Student: What is the target?

Tutor: An acyl carrier protein from Paenibacillus, or possibly one domain of it. The site is a mostly helical surface with adjoining loops.

Student: The target sequence is MDQHAMRLKILSNLQEILEISDDIMPDENLEAIGLNSLKSIILIVKLEEGFEVTFNDEELLFENFSTINRIIQSLQSTSI

The starting nanobody is EVQLVESGGGLVQPGGSLRLSCAASGSIANIELQAWYRQAPGKGRELVAGILSTGRIIYADSVKGRFTISRDNAKNTLYLQMNSLRPEDTAVYYCAFAKYDPYSRRYYDYWGQGTLVTVSS

Tutor: Numbering is sequential along each chain, with no antibody scheme. Nothing is measured in a lab: every structure and effect is a computer prediction. Mutations are always in the nanobody, and each candidate is compared with the template, the best design so far. The starting template has no reliable pose, so its contacts are unknown.

Student: Is binding preserved, improved or reduced by Arg56 to Ala, Tyr100 to Glu and Tyr107 to Phe?

Tutor: Reduced, in the prediction. The pose stays uncertain, so contacts can't say why.

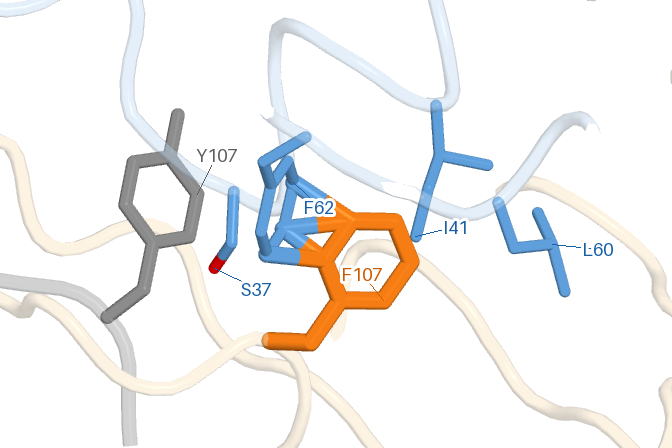
Tyr107 to Phe near target Ser37, Ile41, Leu60 and Phe62, with the old binder laid onto the new pose (old side chain gray, new orange, target residues blue). The close-ups each come from a single predicted structure, whose polar contacts are dashed; only those that persist from model to model count as bonds in the text.

Student: Say whether Pro102 to Asp with Arg105 to Gly, in CDR3, raises binding.

Tutor: It doesn't; predicted binding is flat. Asp102 finds no steady partner, and Gly105 only grazes target Glu16.

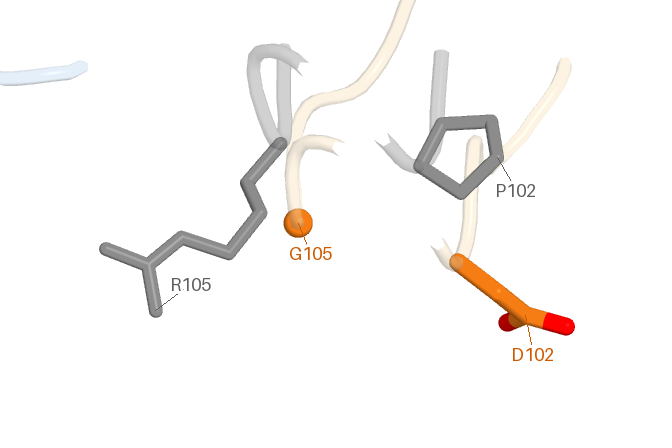
Arg105 to Gly and Pro102 to Asp, with no target residue close enough to draw.

Student: How does Ile58 to Tyr with Arg106 to Ser rank against the template?

Tutor: Below it, as modelled. No dependable pose emerges, and neither mutation can be singled out.

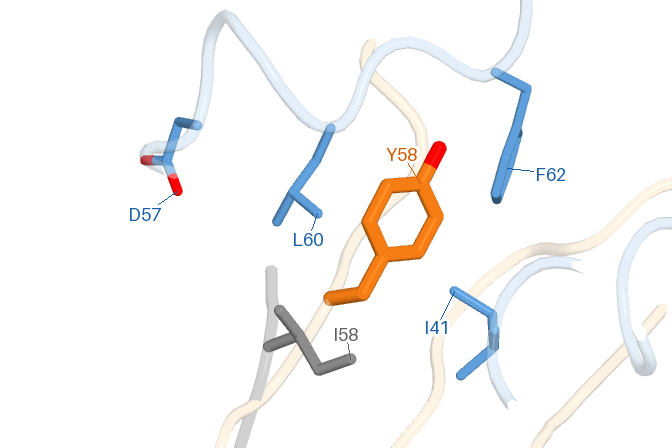
Ile58 to Tyr near target Ile41, Asp57, Leu60 and Phe62.

Student: What happens to binding with Tyr59 to Val, Tyr100 to Leu and Arg106 to Ser?

Tutor: It is predicted to be preserved. Ser106 hydrogen-bonds to target Glu19, while the other two make no lasting contact.

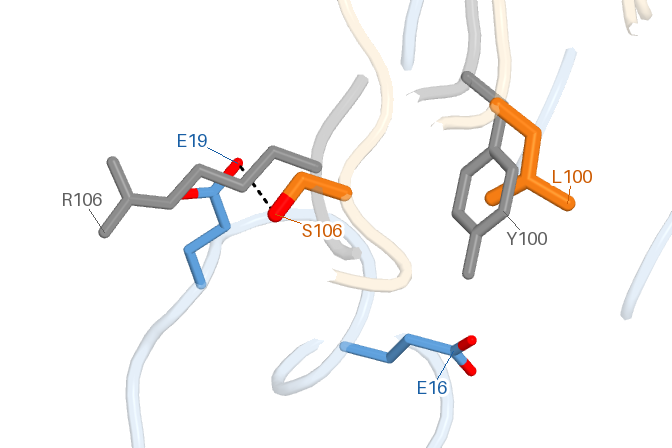
Arg106 to Ser and Tyr100 to Leu, with target Glu16 and Glu19.

Student: Does Leu33 to Met, in CDR1, raise binding?

Tutor: It doesn't; it lowers predicted binding. Branched leucine may fit better than flexible methionine, but no trustworthy pose confirms that.

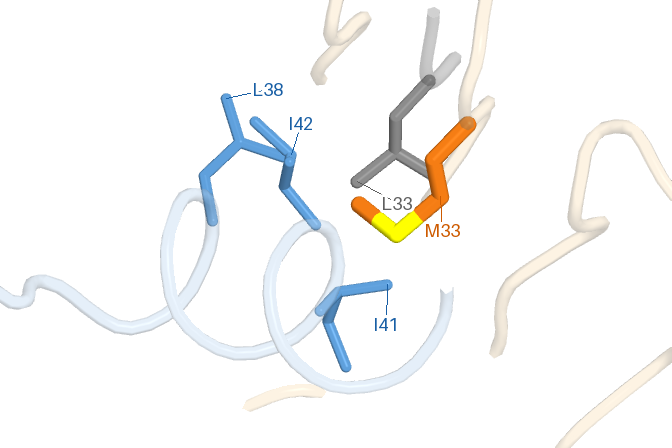
Leu33 to Met near target Leu38, Ile41 and Ile42.

Student: Where does Asp109 to Glu, in CDR3, rank?

Tutor: Above the template in the prediction, so it becomes the new one. Glu109 hydrogen-bonds to target Asn36 and rests against Leu38. The charge is unchanged, so the extra reach probably helps here.

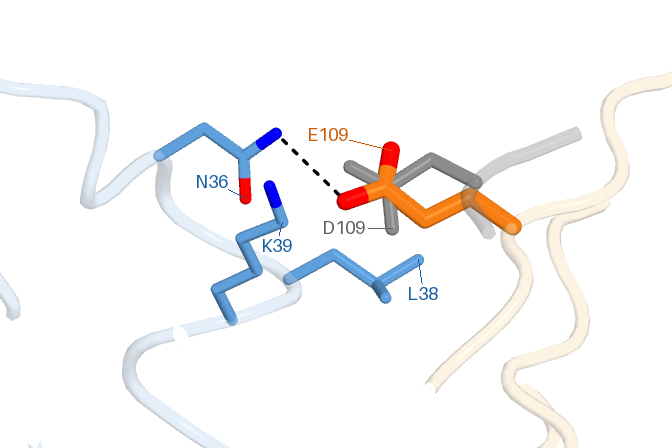
Asp109 to Glu with target Asn36, Leu38 and Lys39.

Student: Next come Leu52 to Phe, Arg56 to Val and Arg106 to Tyr. Is binding preserved, improved or reduced?

Tutor: In the template, Leu52 packs against target Val45. Arg56 forms salt bridges with target Glu48 and Asp57 and hydrogen-bonds to the backbone of Phe55, while Arg106 pairs with target Glu19. Predicted binding is greatly reduced, and the pose becomes unreliable. Removing two positive partners for the target's acids is a plausible cause, though the bulkier Phe52 could contribute.

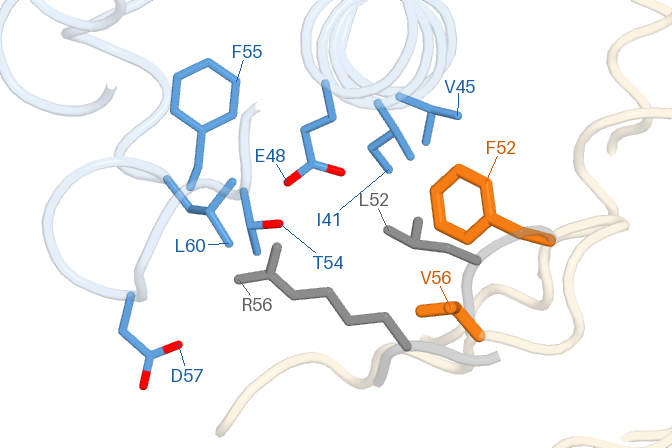
Arg56 to Val and Leu52 to Phe, with target residues including Val45, Glu48, Phe55 and Asp57.

Student: Say whether Ala98 to Leu, Pro102 to Tyr and Glu109 to Asp raise binding.

Tutor: Ala98 sits against target Leu38 and Ile42, Pro102 has no steady contact, and Glu109 touches Asn36 and Leu38. Together they leave computed binding flat. Leu98 adds target Lys39 and the nanobody's Ala96 reaches Leu38, but Asp109 loses Asn36 and the nanobody's Arg56 loses Asp57. Gains and losses may cancel.

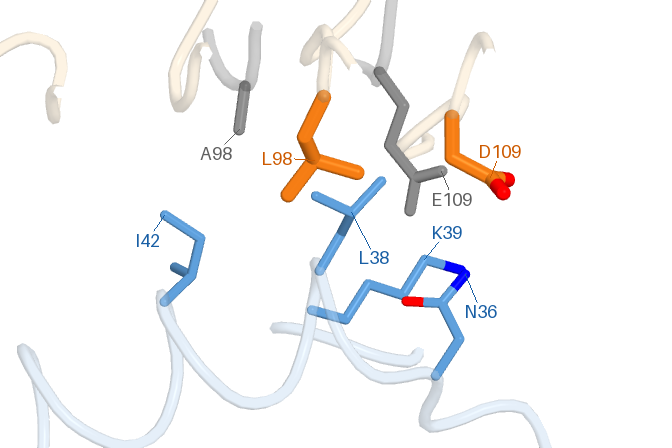
Ala98 to Leu and Glu109 to Asp, with target Asn36, Leu38, Lys39 and Ile42.

Student: How does Arg105 to Gly rank on its own?

Tutor: Arg105 only brushes target Glu16. The candidate is predicted level with the template. Glycine brushes Glu16 too, so the side chain seems to add little at this stage.

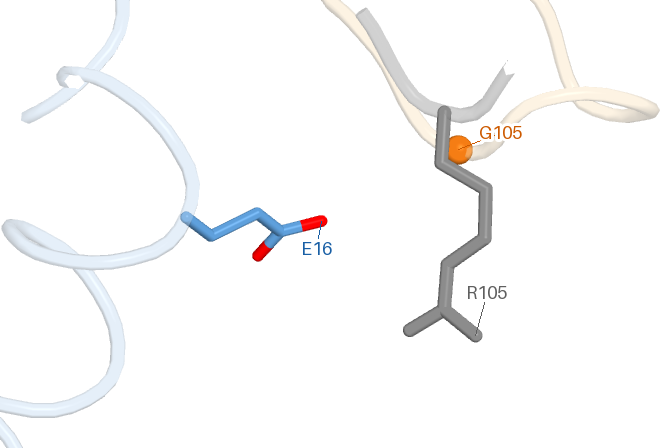
Arg105 to Gly beside target Glu16.

Student: What does Ser53 to Gly, in CDR2, do to binding?

Tutor: Ser53 has no consistent partner. Modelled binding is preserved. Glycine has none either, so there is apparently little to lose.

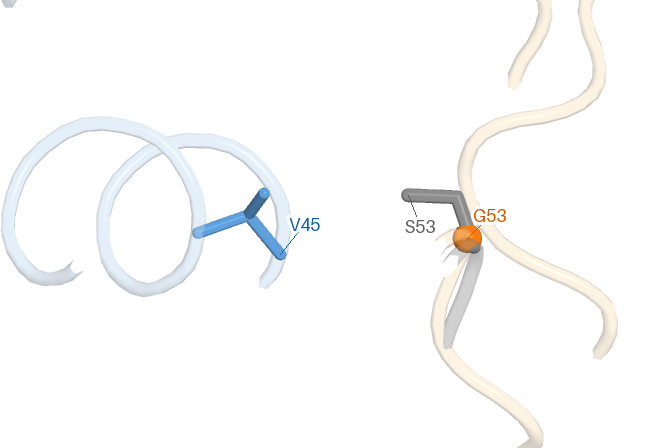
Ser53 to Gly near target Val45.

Student: Do Glu32 to Leu and Ala98 to Val raise binding?

Tutor: Glu32 in CDR1 just reaches target Val45, and Ala98 lies against Leu38 and Ile42. They do raise predicted binding, and both carry forward. Leu32 packs against Ile42 and Val45, and Val98 keeps alanine's partners. The nanobody's Tyr107 also gains target Glu16, and its Glu109 forms a salt bridge with Lys39. Hydrophobic side chains probably suit this greasy patch better than a charge does, though the credit can't be divided.

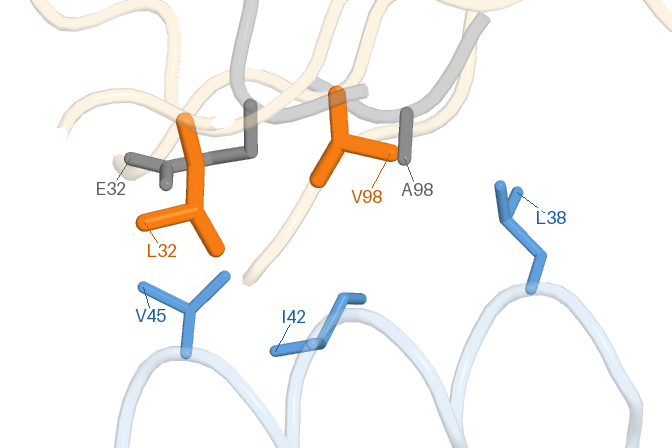
Ala98 to Val and Glu32 to Leu, with target Leu38, Ile42 and Val45.

Student: Where does Leu33 to Arg with Tyr100 to His rank?

Tutor: Leu33 rests on target Ile41, and Tyr100 hydrogen-bonds to Glu16. The prediction puts this far below the template, without a credible pose. A charge against isoleucine is probably costly, and histidine may not reach Glu16.

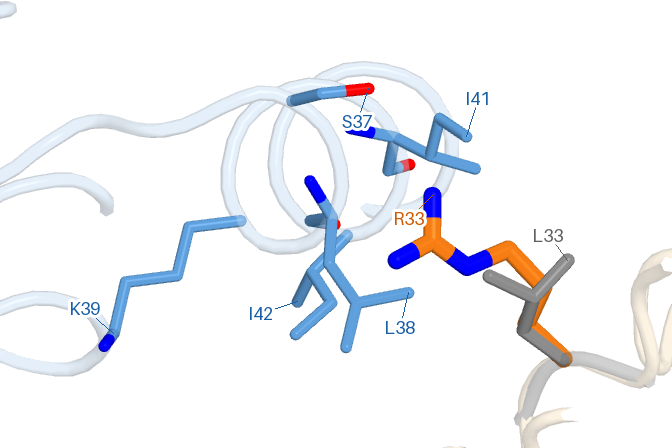
Leu33 to Arg, laid onto the earlier pose, near target Leu38, Ile41 and Ile42.

Student: Is binding preserved, improved or reduced by Leu33 to Asp with Glu109 to Gln?

Tutor: Leu33 has that Ile41 contact, while Glu109 touches target Leu38 and pairs with Lys39. Predicted binding is sharply reduced, and the pose is again unsettled. The candidate puts a charge by the hydrophobic patch and removes one from a salt bridge; either could hurt.

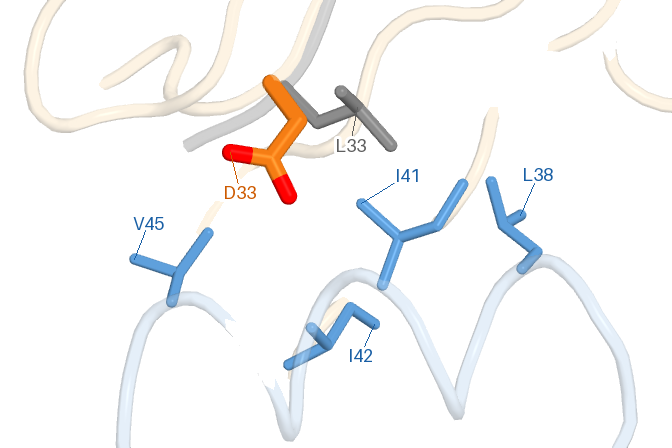
Leu33 to Asp, laid onto the earlier pose, near target Leu38, Ile41, Ile42 and Val45.

Student: Say whether Ser53 to Arg, Lys99 to Leu and Ser104 to Glu raise binding.

Tutor: Ser53 now grazes target Val45, and the other two, in CDR3, have no steady partners. They do, by the prediction, and all three join the template. Arg53 forms a salt bridge with target Glu49, despite the like charge of Lys46 nearby, and the nanobody's Arg105 now pairs with Glu16. Those bridges may explain the gain, though Leu99 and Glu104, still without contacts, could act indirectly.

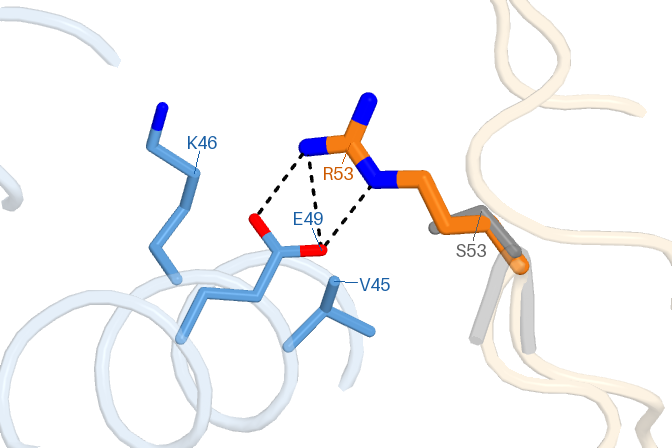
Ser53 to Arg with target Val45, Lys46 and Glu49.

Student: How does the nanobody's Thr54 to Ser rank?

Tutor: That CDR2 threonine makes only glancing contact with target Glu49. The candidate is computed to rank above the template and replaces it. The contacts don't explain why: Ser54 has no steady partner, and the nanobody's Lys64 loses a salt bridge with target Asp57.

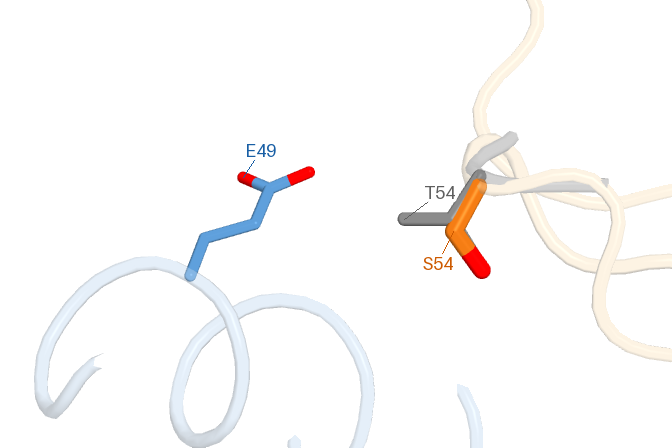
Thr54 to Ser near target Glu49.

Student: What happens to binding with Glu109 to Asn?

Tutor: Glu109 still touches target Leu38 and pairs with Lys39. Predicted binding is reduced. Asn109 keeps the packing but loses the salt bridge, which suggests that a shorter, neutral side chain serves less well here.

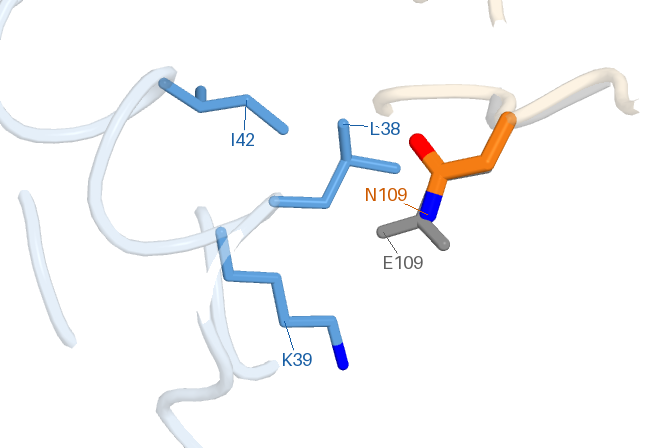
Glu109 to Asn with target Leu38, Lys39 and Ile42.

Student: Do Ala29 to Phe and Tyr107 to Asp raise binding?

Tutor: Ala29 in CDR1 has no lasting contact, while Tyr107 in CDR3 lies against target Glu16, Ile17, Ile42 and Lys46. They do, in the model, and both are kept. Asp107 trades that packing for a salt bridge with Lys46. The nanobody's Arg106 gains packing against target Glu19, while its Leu32 loses Val45. The new charge pair may outweigh the lost packing, but Phe29, though it has no steady partner, can't be ruled out.

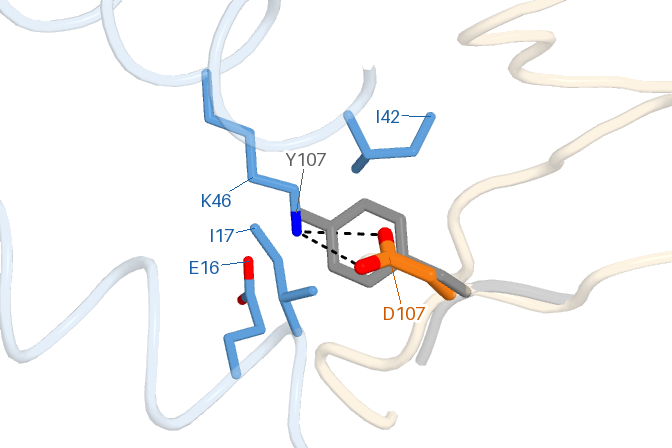
Tyr107 to Asp with target Glu16, Ile17, Ile42 and Lys46.

Student: Which design is best overall?

Tutor: That last candidate, predicted to bind far better than the start and with a confident interface. Its sequence is EVQLVESGGGLVQPGGSLRLSCAASGSIFNILLQAWYRQAPGKGRELVAGILRSGRIIYADSVKGRFTISRDNAKNTLYLQMNSLRPEDTAVYYCAFVLYDPYERRDYEYWGQGTLVTVSS

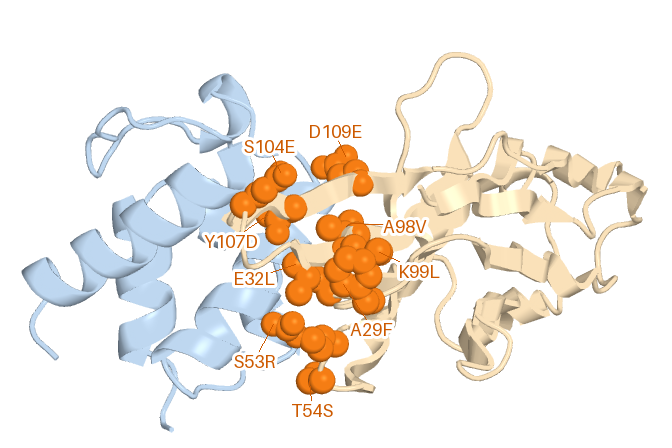
The final complex, with the target pale blue, the binder pale orange and side chains that differ from the start as orange spheres.

Student: So what does this target want from a binder?

Tutor: The predictions favor a hydrophobic center ringed by matched charges. The target's Leu38, Ile41, Ile42 and Val45 are covered by the nanobody's Leu32, Leu33, Leu52, Ile58 and Val98, helped by framework Leu47, Trp111 and Tyr37, which also hydrogen-bonds to target Ser37.

Around that center, the target's acids are met by arginines: Arg53 for Glu49, Arg56 for Glu48 and Asp57, Arg105 for Glu16 and Arg106 for Glu19. The nanobody's Tyr100 adds a hydrogen bond to Glu16. The target's lysines are met by acids: Glu109 for Lys39 and Asp107 for Lys46.

The predictions argue against replacing the nanobody's Leu33, especially with a charge, neutralizing its Glu109 or removing its Arg56. Only Leu33 to Met and Glu109 to Asn isolate such losses, so the other warnings are less certain.